# Nanobody Side Chains at the Surface of an Antibiotic Biosynthesis Monooxygenase

The target was an antibiotic biosynthesis monooxygenase from unclassified Gammaproteobacteria.

Target sequence: MTVVLEGYIRVPPNEIKTLRYKLQAHIEQTLDEESCLAFEVTQDDHDPGVFHVFEKFVDEEAFNAHQARIKVSEWGAVSKNVIRFYCKRREA

Starting nanobody sequence: QVQLVESGGGLVQPGGRLRLSCAASGFAVSDAQMQWYRQSPGTERELVAAINPNSGYTDYGDSVKGRFTISRDNAKTTVYLEMNSLKPEDTATYYCSAFRDGRIYWGRGTQVTVSS

Structure prediction before any mutation:
């Protein structure tokens, strides 16, 4: 069963610029993961501190491996202060 | 096993104040985004407040901003919601929640009723 994570993050105002600068590399690195089926992060059109997130992985193991990689990555470091609002579900 | 147990709800008059507590077990609260949601009958759960595990950066729902304060005590493994200037519209079941390692955990809720 595939795993879907969907929602948004809120970024502290003084960290938005740094996070945006690193975002493209994070997206590219995630999409290079063999078991990542979709990975989209887009800034909200009206609130510059909000980024919408959609992630899809082949299974729970793939999702957990991705989470472990992020925890020690440069993206993990630059995003350590965000607030995350996600729903996680399984899909066939 | 992760457990979240809310307490401190009750009946209070408009303009009053309450402090909700959430006792967490099975993890360190400094390892999770801790949050409060609320739900009135016939509505979806809505965000009240959240606190980042690393820096303590906070965010609030628009309807409670300036009146409610989320905080935590890592040594006691407890999260608080300080509610001031309460309104009848704040009447709801309040849920403690934790987001950790891509999973969302929920408490069973505590009732807050704001009425004359």

All structures and effects on binding described here were inferred by computation, and none was measured.

## The CDR1 and CDR2 contacts

The first step swapped the binder's Gln33 to Phe and Ser55 to Gly (numbered sequentially along the chain). Gln33, in CDR1, lay against target Ile83 and Arg84 and hydrogen-bonded to the Arg84 backbone, while Ser55, in CDR2, touched and hydrogen-bonded to target Asn81. The pair was predicted to weaken binding greatly, so the starting design remained the parent, the best design so far. The variant could not be placed reliably on the target. Neither new residue can form side-chain hydrogen bonds, which may explain the loss.

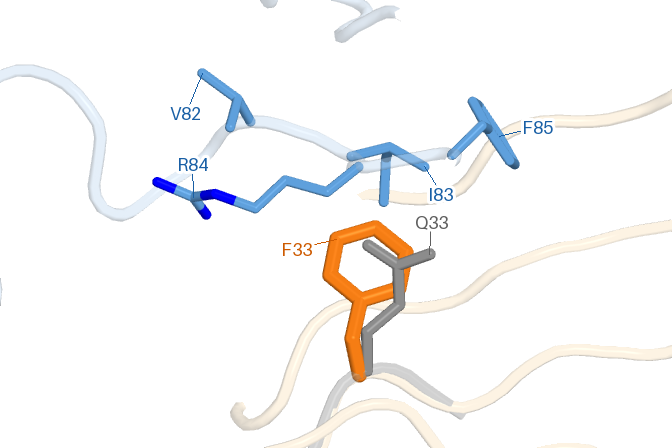
Gln33 to Phe, overlaid on the parent's pose, with the old side chain gray, the new one orange and target Val82 to Phe85 blue. The close-ups each come from a single predicted structure, whose polar contacts are dashed; a bond that most other predictions lack is treated as absent in the text.

The second step changed Asn52 to Pro in CDR2 and Arg103 to Thr in CDR3. Asn52 hydrogen-bonded to the backbone of target Lys80 and Val82 and rested on Asn81, whereas Arg103 only grazed target Lys88. These swaps were predicted to improve binding, and both were carried forward.

Pro52 sat against target Asn81 and Ile83, and Thr103 made no lasting contact. Elsewhere, binder Tyr57 gained contact with Asn81, binder Ala50 left target Phe85, and binder Asn54 lost its contact with Lys80 and its hydrogen bond to Asn81. Proline may have stiffened the loop while offering Ile83 a compact nonpolar surface, although its effect was not separated from that of Thr103.

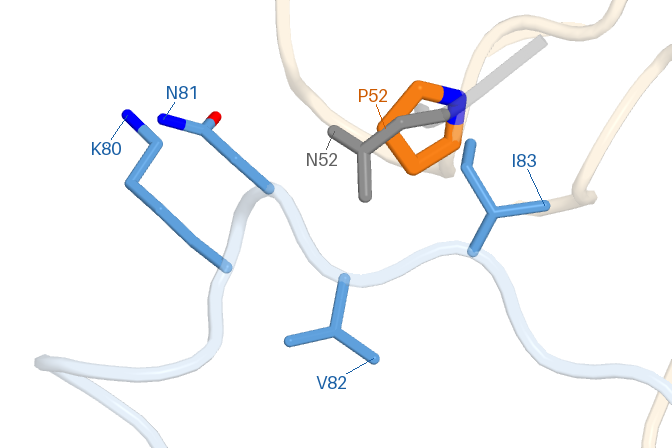
Asn52 to Pro beside target Lys80, Asn81, Val82 and Ile83.

Next came Ile51 to Ala, at a CDR2 position that only brushed target Ile83. The swap was predicted to be roughly neutral and was not adopted. Alanine made the same marginal contact, suggesting that the bulk of isoleucine contributed little to the interface.

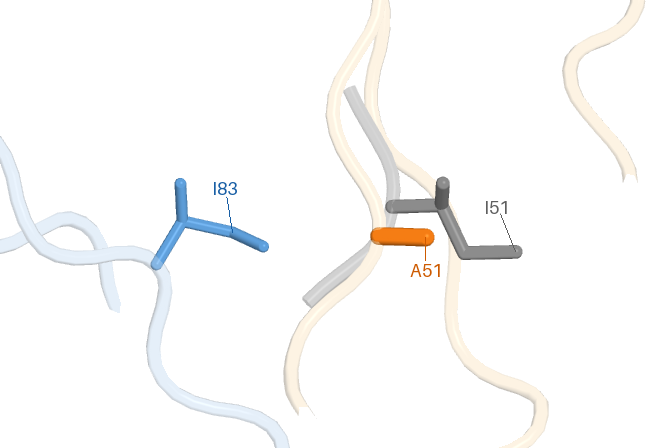
Ile51 to Ala near target Ile83.

The same peripheral residue was then enlarged, Ile51 to Tyr. Binding was predicted to weaken, and isoleucine stayed. Tyrosine also scarcely reached target Ile83, so the contacts did not explain the result; the large ring may have been awkward to accommodate within the nanobody itself.

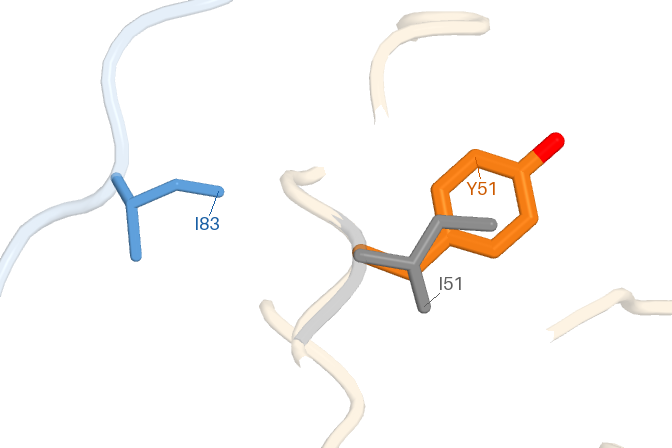
Ile51 to Tyr near target Ile83.

The fifth step combined Pro52 to Ile with Asp59 to Asn, both in CDR2. Pro52 lay on target Asn81 and Ile83, and Asp59 formed a salt bridge with Arg10 in a target strand. The combination was predicted to be strongly deleterious and was discarded. No dependable arrangement of the complex emerged. Losing the charge opposite Arg10, replacing the proline ring with a branched side chain, or both could have been responsible.

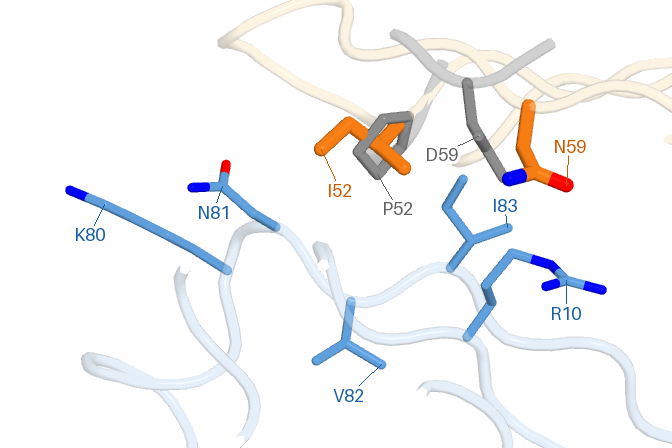
Pro52 to Ile and Asp59 to Asn, with target Arg10 and Lys80 to Ile83.

## CDR2 and the CDR3 edge

Ser55 to Arg was then paired with Asp101 to Glu. In the parent, Ser55 touched target Lys80 and hydrogen-bonded to Asn81, while Asp101, in CDR3, skimmed target Phe63 and Lys88. These swaps were predicted to impair binding severely, and neither was kept. The model left the binder's position uncertain. A long, positive arginine would plausibly fit poorly where a small serine had approached Lys80, itself positively charged.

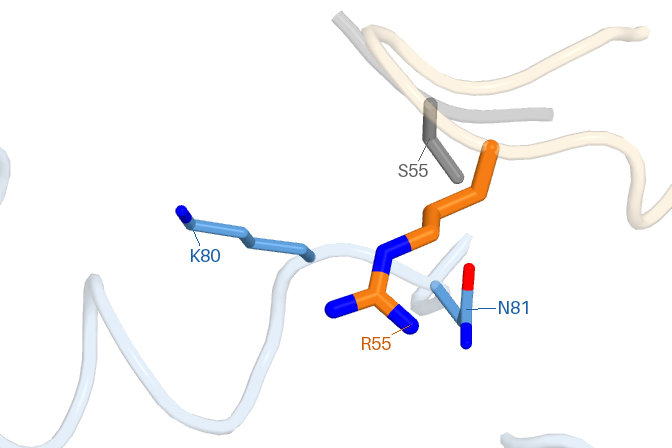
Ser55 to Arg beside target Lys80 and Asn81.

The seventh step swapped Pro52 to Leu and Ile104 to Thr. The proline contacted target Asn81 and Ile83, whereas Ile104, in CDR3, had no consistent partner on the target. Binding was predicted to weaken sharply, and the parent stood. Without a reliable complex, new contacts could not be assigned. Suspicion fell on the loss of proline, although Thr104 might also have disturbed its own loop.

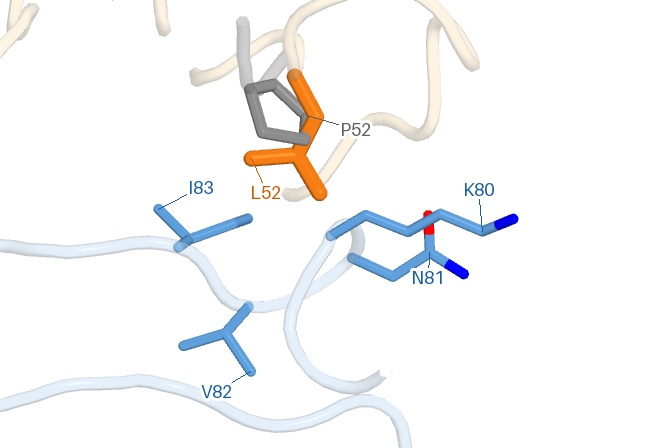
Pro52 to Leu, with target Lys80, Asn81, Val82 and Ile83.

Asp101 to Glu then returned alongside Gly102 to Ala. Asp101 lay at the fringe of target Phe63 and Lys88, and Gly102 shared a backbone-to-backbone hydrogen bond with Lys88. This CDR3 pair was predicted to be beneficial and entered the parent. Glu101 had no persistent contact, while Ala102 lost the backbone bond and settled against Phe63 in a target helix. A methyl group meeting an aromatic ring offered a likely reason, though neither swap was tested alone. The acceptance of Glu101 also pointed to Arg55 as the difficulty in the sixth step.

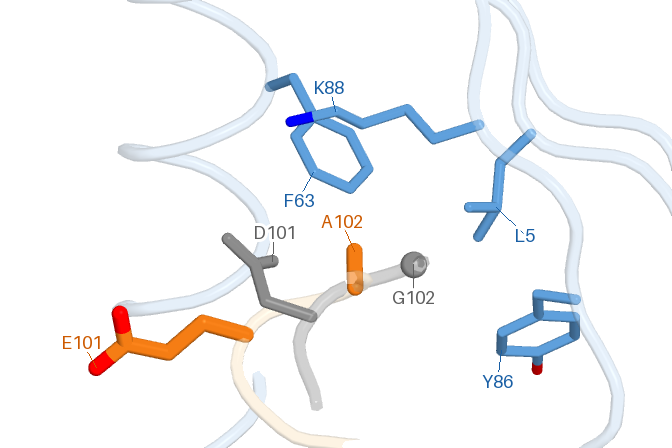
Gly102 to Ala and Asp101 to Glu, with target Leu5, Phe63, Tyr86 and Lys88.

The ninth step made a single swap, Ala102 to Tyr, where the alanine had touched only target Phe63. It was predicted to strengthen binding, and the variant became the parent. Tyr102 reached Leu5, Tyr86 and Lys88 on the target's strands, together with the helical Phe63 and Gln67, and hydrogen-bonded to Gln67. Tyrosine probably suited this site because its ring could cover the nonpolar surface between helix and strands while its hydroxyl offered a polar partner.

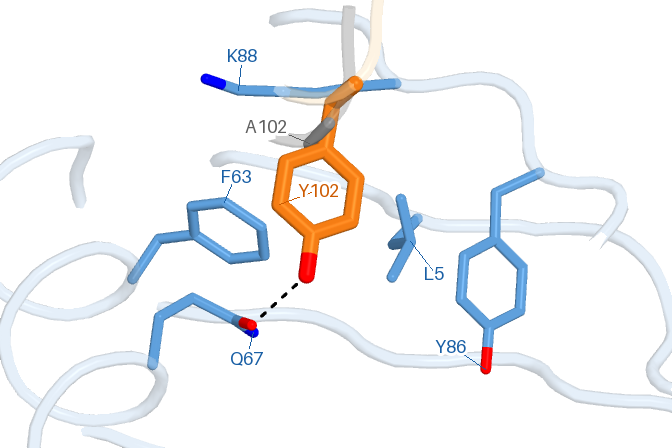
Ala102 to Tyr among target Leu5, Phe63, Gln67, Tyr86 and Lys88.

## The surface around target Asn81, Ile83 and Arg10

Pro52 to Leu was next tried alone, replacing the ring that rested on target Asn81 and Ile83. The swap was predicted to impair binding greatly, so proline was retained. Leucine kept those contacts and added target Val82, while binder Gln33, Tyr37 and Asp59 gained packing against target Arg84, Phe85 and Ile83, respectively. However, binder Ser55 lost its hydrogen bond to Asn81. Wider contact thus did not mean stronger predicted binding, perhaps because the larger residue shifted CDR2 out of a favorable shape.

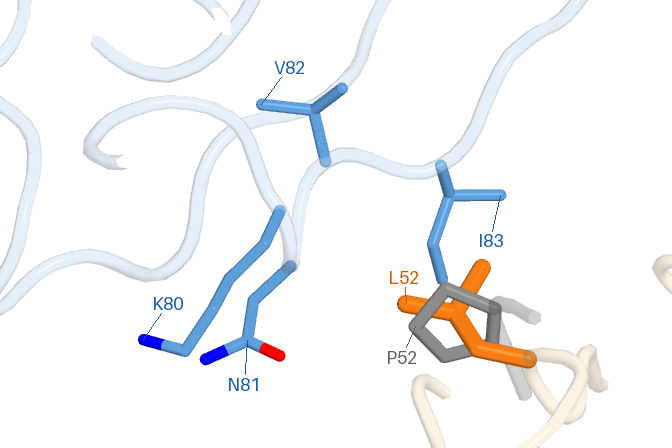
Pro52 to Leu against the target segment from Lys80 to Ile83.

The eleventh step changed Ser55 to Ala and Asp59 to Phe. Ser55 supplied the hydrogen bond to target Asn81, and Asp59 the salt bridge to target Arg10. Together the swaps were predicted to be deleterious, and they were dropped. Ala55 made only glancing contact with target Lys80 and Asn81, while Phe59 lay against Arg10. An aromatic ring can pair with arginine, but here it apparently did not make up for the lost polar interactions.

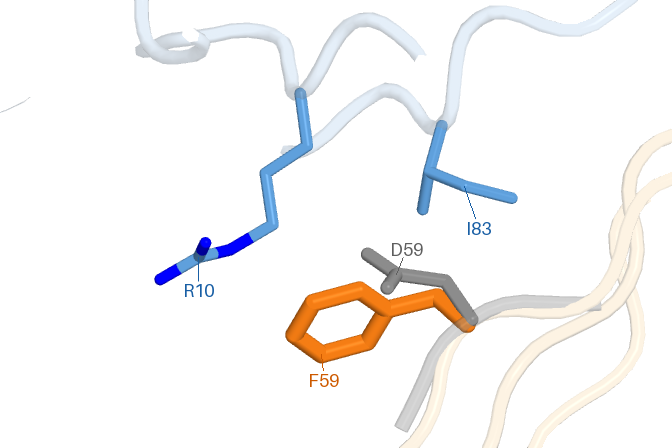
Asp59 to Phe, with target Arg10 and Ile83.

Gln33 to Asp and Tyr57 to Leu followed. Gln33 touched target Ile83 and bonded to the Arg84 backbone, while Tyr57, in CDR2, covered target Pro12, Asn81 and Ile83. The pair was predicted to weaken binding severely and was rejected. No trustworthy complex was obtained. Aspartate is shorter than glutamine and lacks its hydrogen-bond donor, and leucine lacks the broad face of tyrosine, so either swap could have loosened the fit around Ile83.

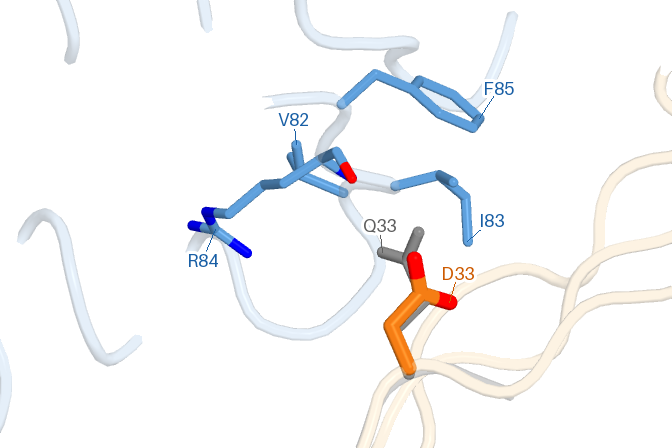
Gln33 to Asp, overlaid on the parent's pose, with target Val82, Ile83, Arg84 and Phe85.

## Along the target strand, from loop to helix

The thirteenth step swapped Ser55 to Asn and Tyr102 to Leu. Ser55 bonded to target Asn81, and Tyr102 spanned target Leu5, Phe63, Gln67, Tyr86 and Lys88. This variant was predicted to impair binding greatly, leaving the parent unchanged. Asn55 hardly met Asn81, and Leu102 retained only Leu5 and Phe63. Binder Tyr57 also exchanged its contact with target Ile83 for one with Pro13. The loss of hydrogen bonds at both ends of the interface, with reduced coverage by CDR3, was a plausible cause.

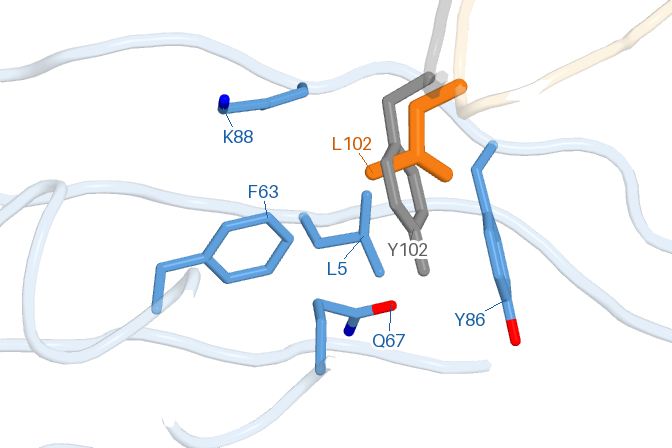
Tyr102 to Leu among target Leu5, Phe63, Gln67, Tyr86 and Lys88.

Gln33 to His was then combined with Pro52 to Gln. Both old residues touched target Ile83, with Gln33 also bonding to the Arg84 backbone and Pro52 meeting Asn81. The swaps were predicted to be highly deleterious and were set aside. The binder found no well-defined position on the target. Histidine may have missed the geometry of the backbone bond, and a long, flexible glutamine at position 52 may have unsettled CDR2.

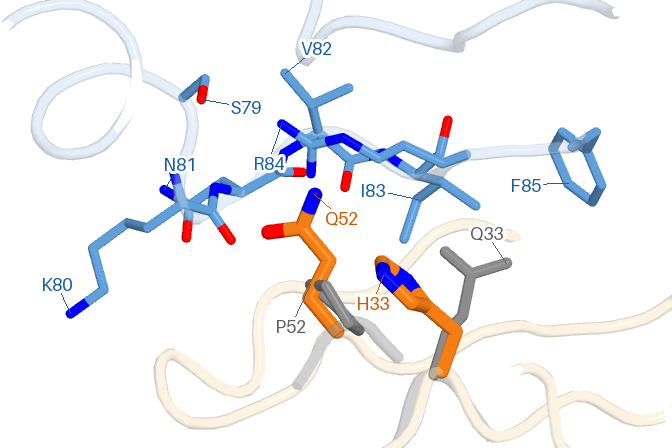
Gln33 to His and Pro52 to Gln, overlaid on the parent's pose, with target Ser79 to Phe85.

In CDR3, the fifteenth step changed Phe99 to Asp and Tyr102 to Val. Phe99 leaned on target Tyr86, beside the patch where Tyr102 packed and bonded to Gln67. Binding was predicted to weaken, and both aromatic residues were kept. Asp99 only grazed target Arg84, while Val102 held Leu5, Tyr86 and Lys88 but lost Phe63 and Gln67. A new salt bridge between binder Glu101 and target Lys71 seemingly could not offset the missing aromatic surface.

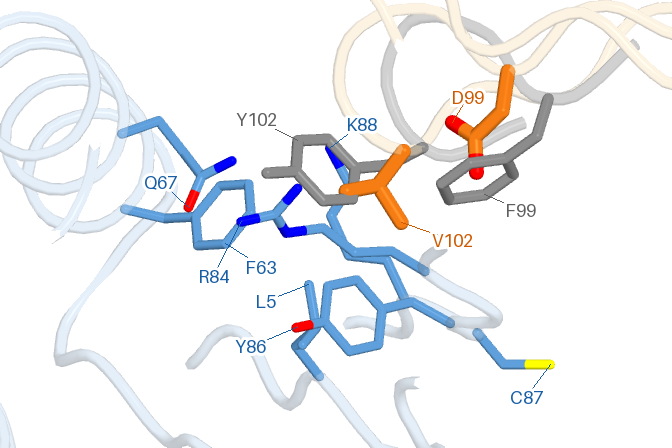
Tyr102 to Val and Phe99 to Asp, with target residues including Leu5, Phe63, Gln67, Arg84, Tyr86 and Lys88.

Another CDR2 step joined Pro52 to Met with Asp59 to Gln, replacing the ring on target Asn81 and Ile83 and the charged partner of target Arg10. It was predicted to impair binding severely and was not carried forward. Met52 contacted target Asn81, Val82 and Ile83, while Gln59 left Arg10 for Pro12, Ile83 and a hydrogen bond to the Asn81 backbone.

Binder Gln33 gained packing on target Arg84, and binder Tyr37 met Phe85 and bonded to target Tyr8. Meanwhile, binder Ser55 lost its bond to Asn81, and binder Tyr57 and Tyr102 parted from Ile83 and Leu5, respectively. These changes partly resembled those with Leu52 and suggested that the nanobody had shifted into a less favorable position.

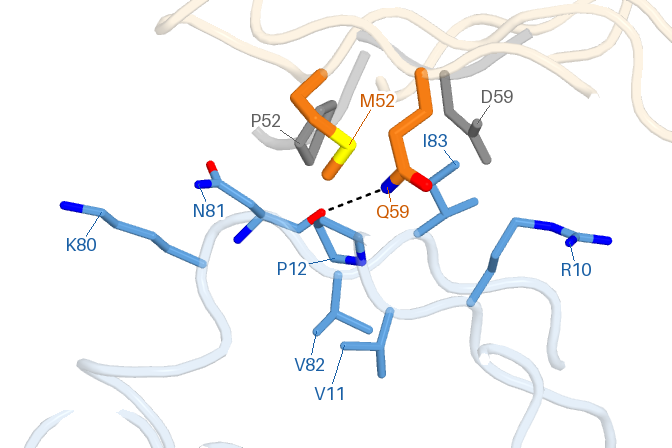
Pro52 to Met and Asp59 to Gln, with target Arg10 to Pro12 and Lys80 to Ile83.

The seventeenth step swapped Tyr57 to Asp, at the CDR2 position covering target Pro12, Asn81 and Ile83. This swap alone was predicted to weaken binding greatly, and tyrosine remained. The complex could not be modelled with confidence. A short, charged side chain was probably a poor match for the nonpolar surfaces of Pro12 and Ile83.

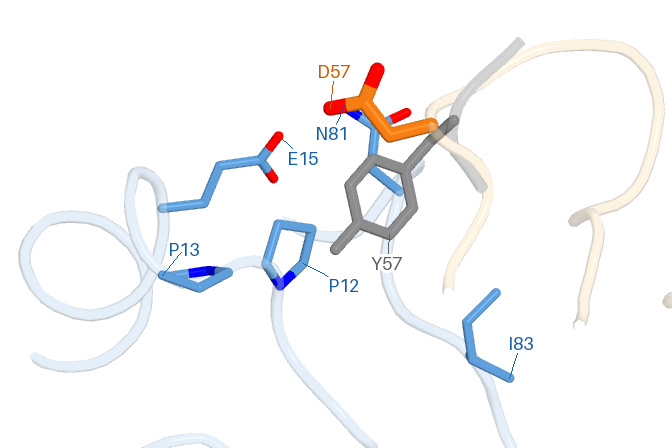
Tyr57 to Asp, with target Pro12, Pro13, Glu15, Asn81 and Ile83.

## The interface as a whole

The best design was the parent established in the ninth step, carrying Asn52 to Pro, Asp101 to Glu, Gly102 to Tyr and Arg103 to Thr. It was predicted to bind far better than the starting nanobody, and its interface was modelled with confidence.

Final nanobody sequence: QVQLVESGGGLVQPGGRLRLSCAASGFAVSDAQMQWYRQSPGTERELVAAIPPNSGYTDYGDSVKGRFTISRDNAKTTVYLEMNSLKPEDTATYYCSAFREYTIYWGRGTQVTVSS

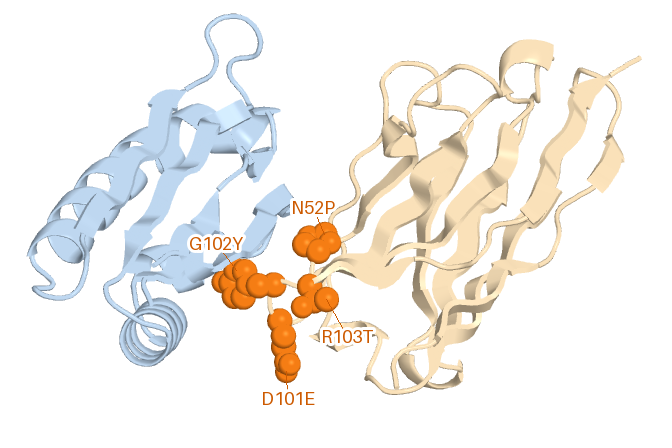
The whole final complex, with the target pale blue, the binder pale orange and side chains that differ from the start as orange spheres.

The predictions favored a binder that followed the target's loop and strand from Asn81 to Lys88 and extended to the neighboring helix. Target Ile83 was surrounded by binder Gln33, Ala50, Pro52 and Tyr57, while framework Leu47 covered target Phe85 and binder Phe99 covered Tyr86. Single swaps gave the clearest support for a compact proline over leucine at position 52, an aromatic ring over an acid at 57, and a tyrosine bridging helix and strands at 102.

Paired swaps suggested, less firmly, keeping the binder's glutamine at 33 for the Arg84 backbone, a small hydroxyl side chain at 55 for Asn81, a negative charge at 59 for Arg10 and an aromatic ring at 99. Positions 101 and 103 made no steady contact. The predictions argued against long or branched aliphatic side chains at 52, a bulky ring at 51, smaller replacements for the interface aromatics, and extra packing gained at the expense of the polar contacts made by Ser55 and Asp59.